Side-chain swaps in an antibody Fv designed against a KaiB family protein

A glycine, set between a proline and an aspartate in a surface loop, marked the binding site on the target, a circadian clock KaiB family protein from Nocardioides sp. All structures and changes in binding were computed, and none was checked by experiment.

Target sequence: MNHDCAIEPGDQAEVSHQFRLFIAGASPRSARARNNLVRVCDDTVPGDYAIEVVDVLDQPDLAEDFSVLATPLVVRVTPLPPRRAVGDFTDLQRLAAAMDLYRLPQEESTT

Starting Fv: VH: QVQLLQSGAELVRPGSSVKISCKASGYTFTDYLIHWVKQRPGQGLEWIGQILPKNGRTHYNGNFRDKATLTADKSSSTAYMHLSSLTSEDSAVYFCARSAYRRRDFDYWGQGTLVTVSA VL: DIQMTQSPASLSVSVGETVTITCRASENIDDRLIWYQQKQGKSPQLLVYAASNLADGVPSRFSGSGSGTQYSLKINSLQSEDFGSYYCQHFFYSQSTFGAGTKLEIK

Predicted starting complex, target first:
């Protein structure tokens, strides 16, 4: 099933989770990384996230500012502290743990 | 305590539209998803879609994308569903329900709103 | 889309009997399965979340089990208040789908 909720750069929607996904051109690996990140976000924080895709070939200064040494690289910019992970994220549980998504305030404990 | 209170029954004509409300209380409205569910008489439950009241983002069952529009008003803690171009197939009870992010179970439900589409 | 097949569609049983209702998914849903009870004329009520966890206030005669693509709800020693309809629900990403339901009637 296709997920249609990746948010374009510059989206001003109120979200708690902001990510930058650094890629190096279009590739199957870049596509998998994007799709897997969307999948994890939809599974854990549906609607409460934004992903900015940054192609390091188009924006080398931004890649330099974030110390991008390998792609694909995801950075959770917010909430602080930042989190980083490299790869195409085929292990979704590992990606969720690296992004600290499953430790958000637990709604089922609220009554 | 958590409560979802829906607007009352509607009797409407084919081709018209209806807007159903779901007023939330007893919790932080913007922290939970609100879902809408259709149940035709004698039939099962059908998920329509969800909205995150914090930012108004929605996701729909594809069967309802051209039928239902979900909105939320943070200031009144109220979610709304607008149903357009009504036909007899839209006659049903409609429920709102709340879910938390991780578990995604619908732990609190509204009482339901009966919509009857009659010529 | 993930298809859910819930069975049986209806079941006629007596108080005191043990009942098993099943849901089968078209692909692995990794315990993303929820069970609800709906009594006639009422809203659904949560029974089980994450395939096997009983919701607060649900009697211990209810249990959920399964993994992967096959899940079950079991009701031991059925009580008169247990008659009604039962629905499984899966969620996956930003989507949710209900099973077709099982109507549990007194014999």
């Amino acid at each position: 099933m296709n997920h249609d909720c990746a948010i374009e750069p510059g989206d001003q929607a109120e979200v708690s989770h902001q990510f930058r996904l650094f890629i190096a051109g279009a590739s199957p690996r870049s596509a998998r990384a994007r799709n897997n990140l969307v999948r994890v976000c939809d599974d854990t924080v549906p609607g409460d996230y934004a992903i900015e895709v940054v192609d390091v070939l188009d924006q080398p200064d931004l890649a330099e500012d974030f110390s991008v040494l390998a792609t694909p690289l995801v950075v959770r910019v917010t909430p602080l502290p930042p989190r980083r992970a490299v790869g195409d994220f085929t292990d979704l549980q590992r990606l969720a743990a690296a992004m600290d998504l499953y430790r958000l305030p637990q709604e089922e404990s609220t009554t | 305590q958590v409560q979802l209170l829906q607007s009352g029954a509607e009797l409407v004509r084919p081709g018209s539209s209806v807007k159903i409300s779901c007023k939330a209380s007893g919790y932080t409205f913007t922290d939970y998803l609100i879902h809408w569910v259709k149940q035709r008489p004698g039939q099962g439950l059908e998920w329509i879609g969800q909205i995150l009241p914090k930012n108004g983002r929605t996701h729909y069952n594809g069967n309802f994308r051209d039928k239902a529009t979900l909105t939320a008003d943070k200031s009144s803690s109220t979610a709304y569903m607008h149903l357009s171009s009504l036909t007899s197939e839209d006659s049903a009870v409609y429920f709102c329900a709340r879910s938390a992010y991780r578990r995604r179970d619908f732990d609190y439900w509204g009482q339901g709103t009966l919509v009857t589409v009659s010529a | 889309d993930i298809q859910m097949t819930q069975s049986p569609a209806s079941l006629s049983v007596s108080v005191g009997e043990t009942v098993t209702i099943t849901c089968r998914a078209s692909e692995n849903i990794d315990d993303r399965l929820i069970w609800y009870q709906q009594k006639q004329g009422k809203s659904p009520q949560l029974l089980v979340y994450a395939a096997s966890n009983l919701a607060d206030g649900v009697p211990s005669r209810f249990s959920g089990s399964g993994s992967g693509t096959q899940y079950s709800l079991k009701i031991n020693s059925l009580q008169s208040e247990d008659f009604g309809s039962y629905y499984c629900q899966h969620f996956f990403y930003s989507q949710s789908t209900f099973g077709a339901g099982t109507k549990l009637e007194i014999k």

Numbering is sequential along each chain, rather than by an antibody scheme. Binder residues are marked VH or VL, and all others belong to the target. At the start, VH L52, K54, N55 and R57 of CDR-H2 gathered around target G47 and D48, while VL R32 formed a salt bridge with D43. Each trial was made from, and compared with, the best design so far, the incumbent.

Trial 1. VH N55T/R103N replaced a CDR-H2 asparagine, hydrogen-bonded to the backbones of E14 and G47, and a CDR-H3 arginine with no steady contact. The pair was predicted to be harmless, but was not kept. The pose shifted, and VH T55 held only the bond to G47. New packing against T44 and Q106 elsewhere may have offset the losses.

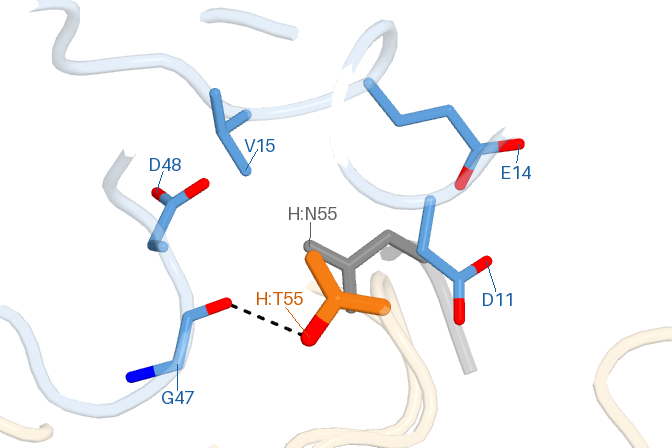
VH N55T near target E14 and G47, with the old side chain gray, the new one orange and target residues blue. In every panel, a dashed line is a polar contact in that particular model; a bond that most other predictions lack is treated as absent in the text.

Trial 2. VH Y101V exchanged a CDR-H3 tyrosine that lay against V45, P46 and D48 and hydrogen-bonded to D48. The modelled interface improved, and the variant became the incumbent. The valine touched only V45, while VH H59 gained contact with P46. A compact nonpolar group may have let the target loop sit better, although several contacts were lost.

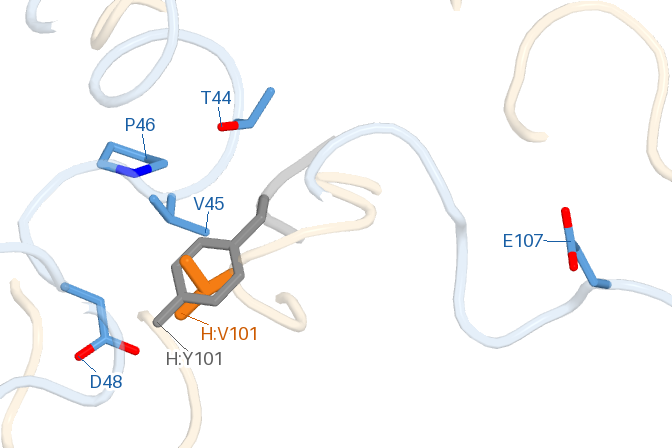
VH Y101V beside target V45, P46 and D48.

Trial 3. VH R57K altered a CDR-H2 arginine that formed a salt bridge with D11 and hydrogen-bonded to the backbones of G47 and Y49. The swap was predicted to diminish binding greatly, and no reliable pose emerged. Lysine kept the charge, but probably could not span the backbone groups reached by the branched guanidinium.

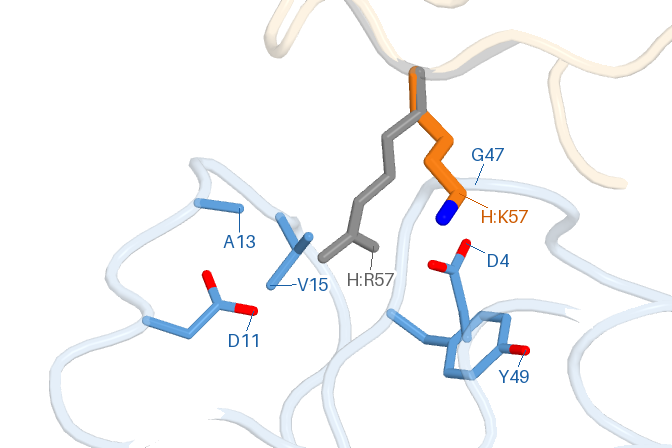
VH R57K, overlaid on the incumbent's pose, with target D11, G47 and Y49.

Trial 4. VL Q95E put a negative charge at a CDR-L3 position with no steady target contact. Predicted binding was essentially unchanged, and the incumbent stayed. The glutamate also found no partner, which likely explained the indifference, though VH H59 lost its contact with P46.

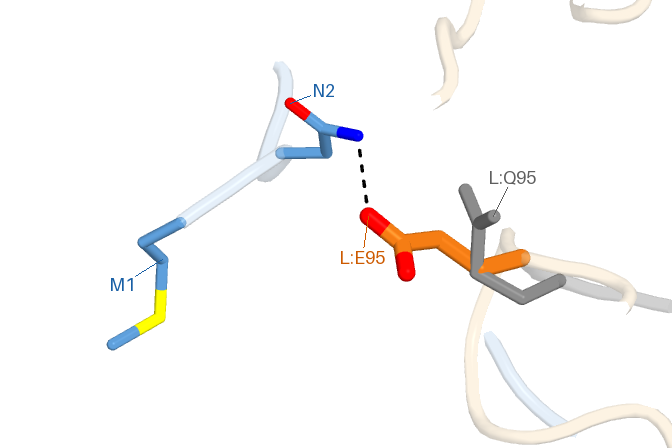
VL Q95E with target M1 and N2.

Trial 5. VL F91Y added a hydroxyl to a CDR-L3 phenylalanine that only grazed D43. The variant underperformed badly in silico and could not be placed with confidence. The polar tip may have been hard to accommodate, but so faint an original contact did not explain so large a loss.

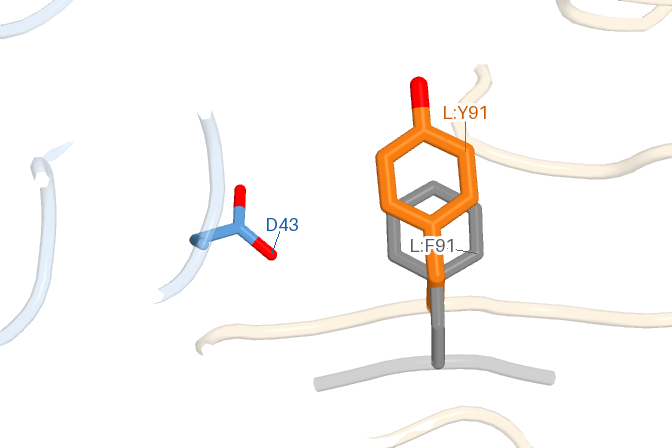
VL F91Y beside target D43.

Trial 6. VH L33P/R104L changed a CDR-H1 leucine that brushed P46 and a CDR-H3 arginine that rested on P46 and hydrogen-bonded to the D43 backbone. The pair was predicted to be harmful, and the pose was uncertain. Leucine could not supply that hydrogen bond, and proline may have distorted CDR-H1, but the effects were not separated.

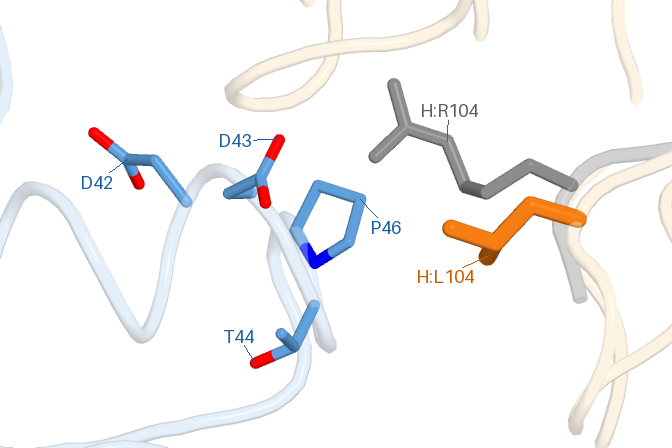
VH R104L, overlaid on the incumbent's pose, with target D42, D43 and P46.

Trial 7. VH V101Y/VL F91W restored tyrosine where valine touched V45 and enlarged the ring that grazed D43. The variant performed about as well in silico as the incumbent, which was retained. The tyrosine regained its bond to D48, and the tryptophan packed against target D43 and R103. Given trial 2, the tryptophan may have compensated for a less favorable tyrosine.

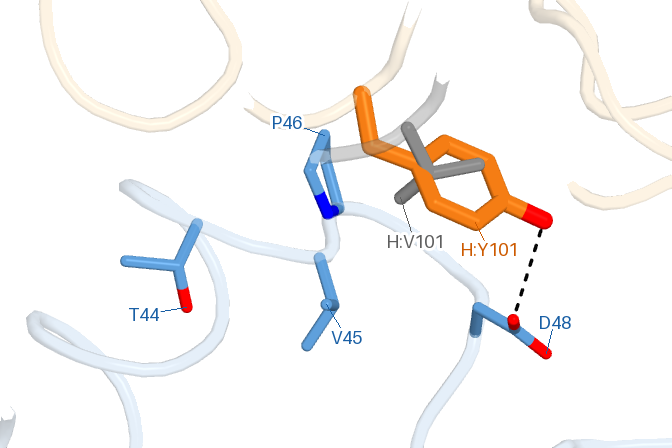
VH V101Y near target V45, P46 and D48.

Trial 8. VL F91D put a short acidic side chain in place of the phenylalanine at the edge of D43. The result was expected to be a weaker binder and had no dependable pose. Loss of the ring, or repulsion from D43, could have been responsible.

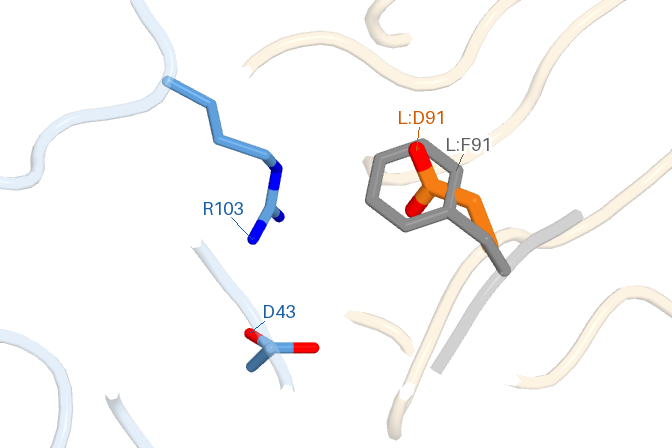
VL F91D with target D43 and R103.

Trial 9. VH R102H/VL Y93W replaced a CDR-H3 arginine, hydrogen-bonded to H17 and the D100 backbone, and a CDR-L3 tyrosine lying against R39, D42 and D43. The modelled interface deteriorated, and the new contacts could not be assigned. Histidine may have lacked reach, or tryptophan may have been too bulky.

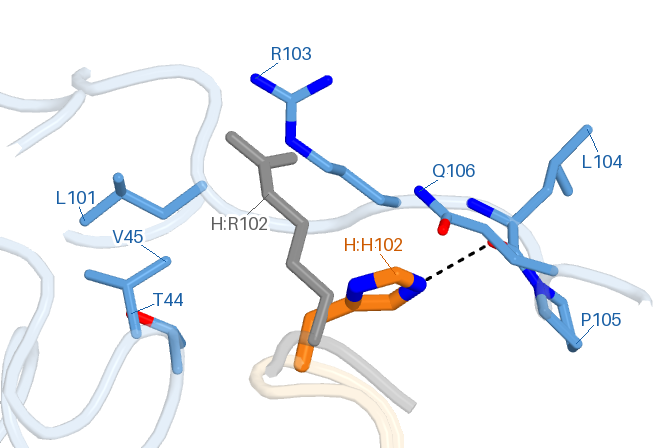
VH R102H among target V45, L101, R103 and L104.

Trial 10. VL Y49D substituted an acid for a framework tyrosine that scarcely reached Q106. The swap was predicted to boost binding and was carried forward. The pose shifted, and both VL D49 and VH D105 formed salt bridges with target R103, while VH R103 bonded to the L104 backbone. This charge pairing probably outweighed the lost links to D11 and H17 and the closeness of the two arginines.

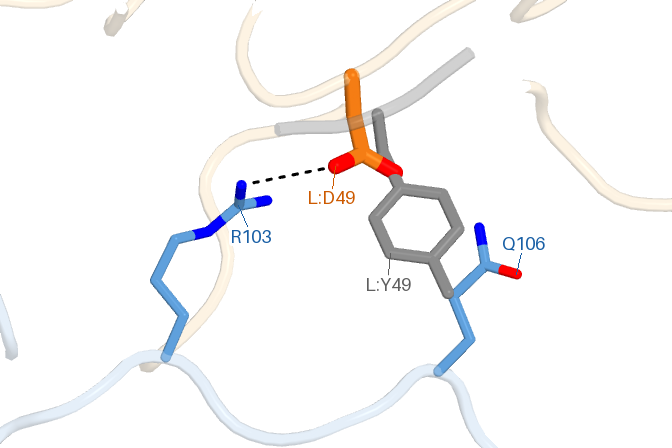
VL Y49D near target R103 and Q106.

Trial 11. VL A55M/F91W enlarged two residues in marginal contact, a CDR-L2 alanine near Q106 and the phenylalanine near D43. The variant outperformed the incumbent in silico and replaced it. The methionine lay against Q106 and the tryptophan against target R103, and VH R104 gained a bond to the D42 backbone. Both larger side chains plausibly filled gaps, though neither could be credited alone.

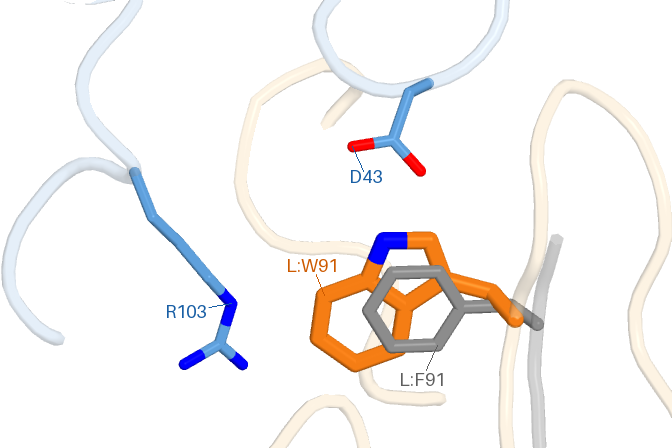
VL F91W with target D43 and R103.

Trial 12. VH R104N shortened the arginine that now hydrogen-bonded to the backbones of D42 and D43 and rested on P46. The modelled interface deteriorated sharply. The asparagine only skimmed target D43 and R103, and neighboring VH R103 lost contacts, despite some gains in CDR-L3. Asparagine was probably too short to reach the backbone at the end of the target helix.

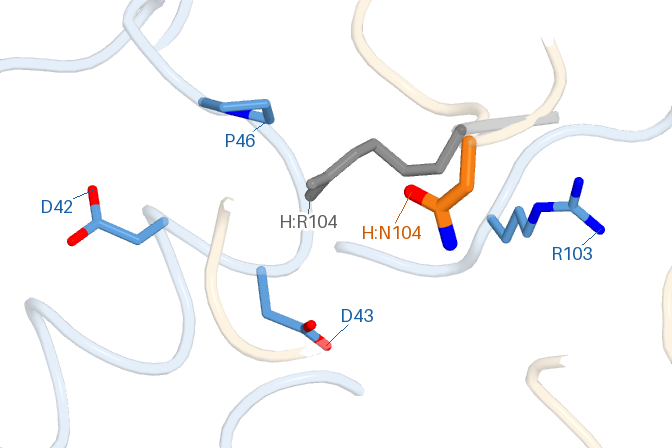
VH R104N among target D42, D43, P46 and R103.

Trial 13. VH F106L/VL Q95L introduced leucines in CDR-H3 and CDR-L3, where neither old residue touched the target steadily. The pair was predicted to be helpful and gave a new incumbent. Neither leucine made a steady contact, so the contacts did not explain the gain. An indirect effect on loop shape was possible.

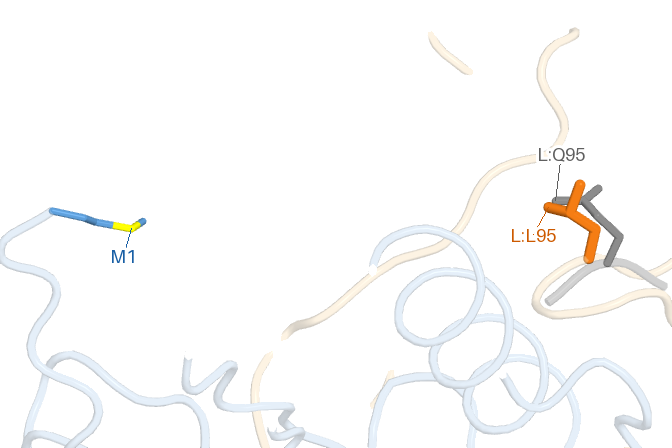
VL Q95L with target M1.

Trial 14. VH R102K changed an arginine that by now packed against V45, L101 and L104 and hydrogen-bonded to the backbones of D100, Y102 and L104. The variant was expected to be a weaker binder. Lysine retained only the V45 contact, suggesting that charge alone could not replace the guanidinium's hydrogen bonding.

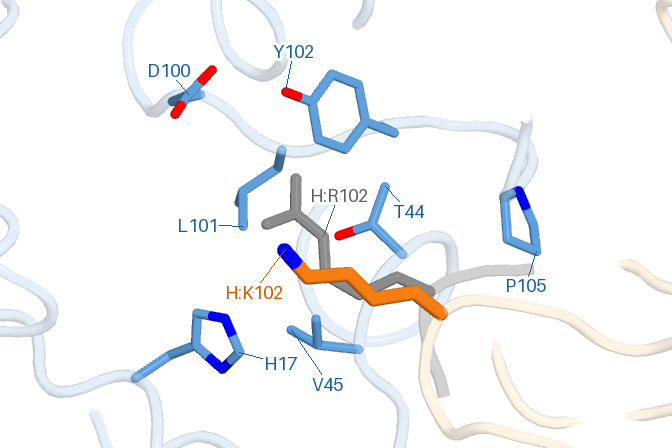
VH R102K among target V45, D100, L101 and Y102.

Trial 15. VL Y93F removed the hydroxyl from the tyrosine that lay against R39. This was predicted to be very harmful, leaving no trustworthy pose. The tyrosine had hydrogen-bonded to R39 in the starting design, so a polar role was plausible, but the incumbent's contacts did not account for the loss.

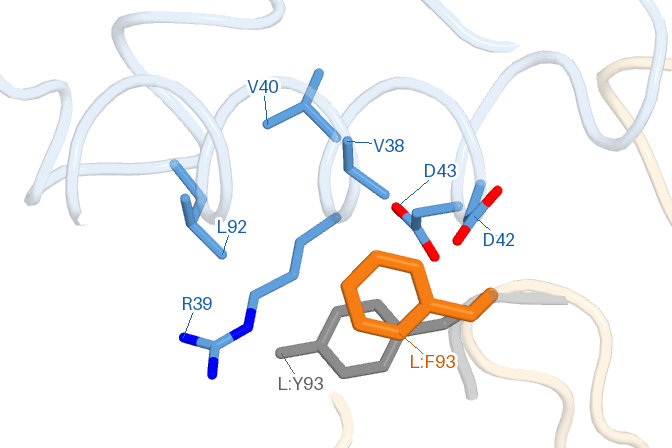
VL Y93F, overlaid on the incumbent's pose, with target R39, D42 and D43.

The best design came from trial 13 and carried VH Y101V/F106L and VL Y49D/A55M/F91W/Q95L. Its interface was modelled with confidence, and it was expected to be a much stronger binder than the starting Fv.

Final Fv: VH: QVQLLQSGAELVRPGSSVKISCKASGYTFTDYLIHWVKQRPGQGLEWIGQILPKNGRTHYNGNFRDKATLTADKSSSTAYMHLSSLTSEDSAVYFCARSAVRRRDLDYWGQGTLVTVSA VL: DIQMTQSPASLSVSVGETVTITCRASENIDDRLIWYQQKQGKSPQLLVDAASNLMDGVPSRFSGSGSGTQYSLKINSLQSEDFGSYYCQHWFYSLSTFGAGTKLEIK

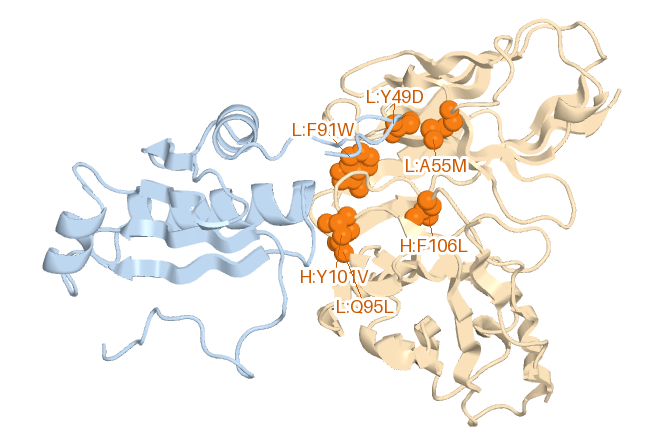
The final complex, with the target pale blue, the binder pale orange and side chains that differ from the start as orange spheres.

Overall, the predictions favored arginines that hydrogen-bonded to the target's backbone: VH R57 at G47 and Y49, VH R102 at D100 and Y102, and VH R104 at D42 and D43. They also favored an acid at VL 49 to pair with target R103, a small nonpolar residue at VH 101 against V45, and tyrosine at VL 93 against R39. The salt bridges from VH K54 to D48 and from VL R32 to D43 were present in the final design, but those positions were never varied. VL M55 and W91 were favored as a pair, as were the leucines at VH 106 and VL 95. The predictions argued against lysine at VH 57 or 102, a shorter side chain at VH 104, tyrosine or aspartate at VL 91, and removal of the hydroxyl at VL 93.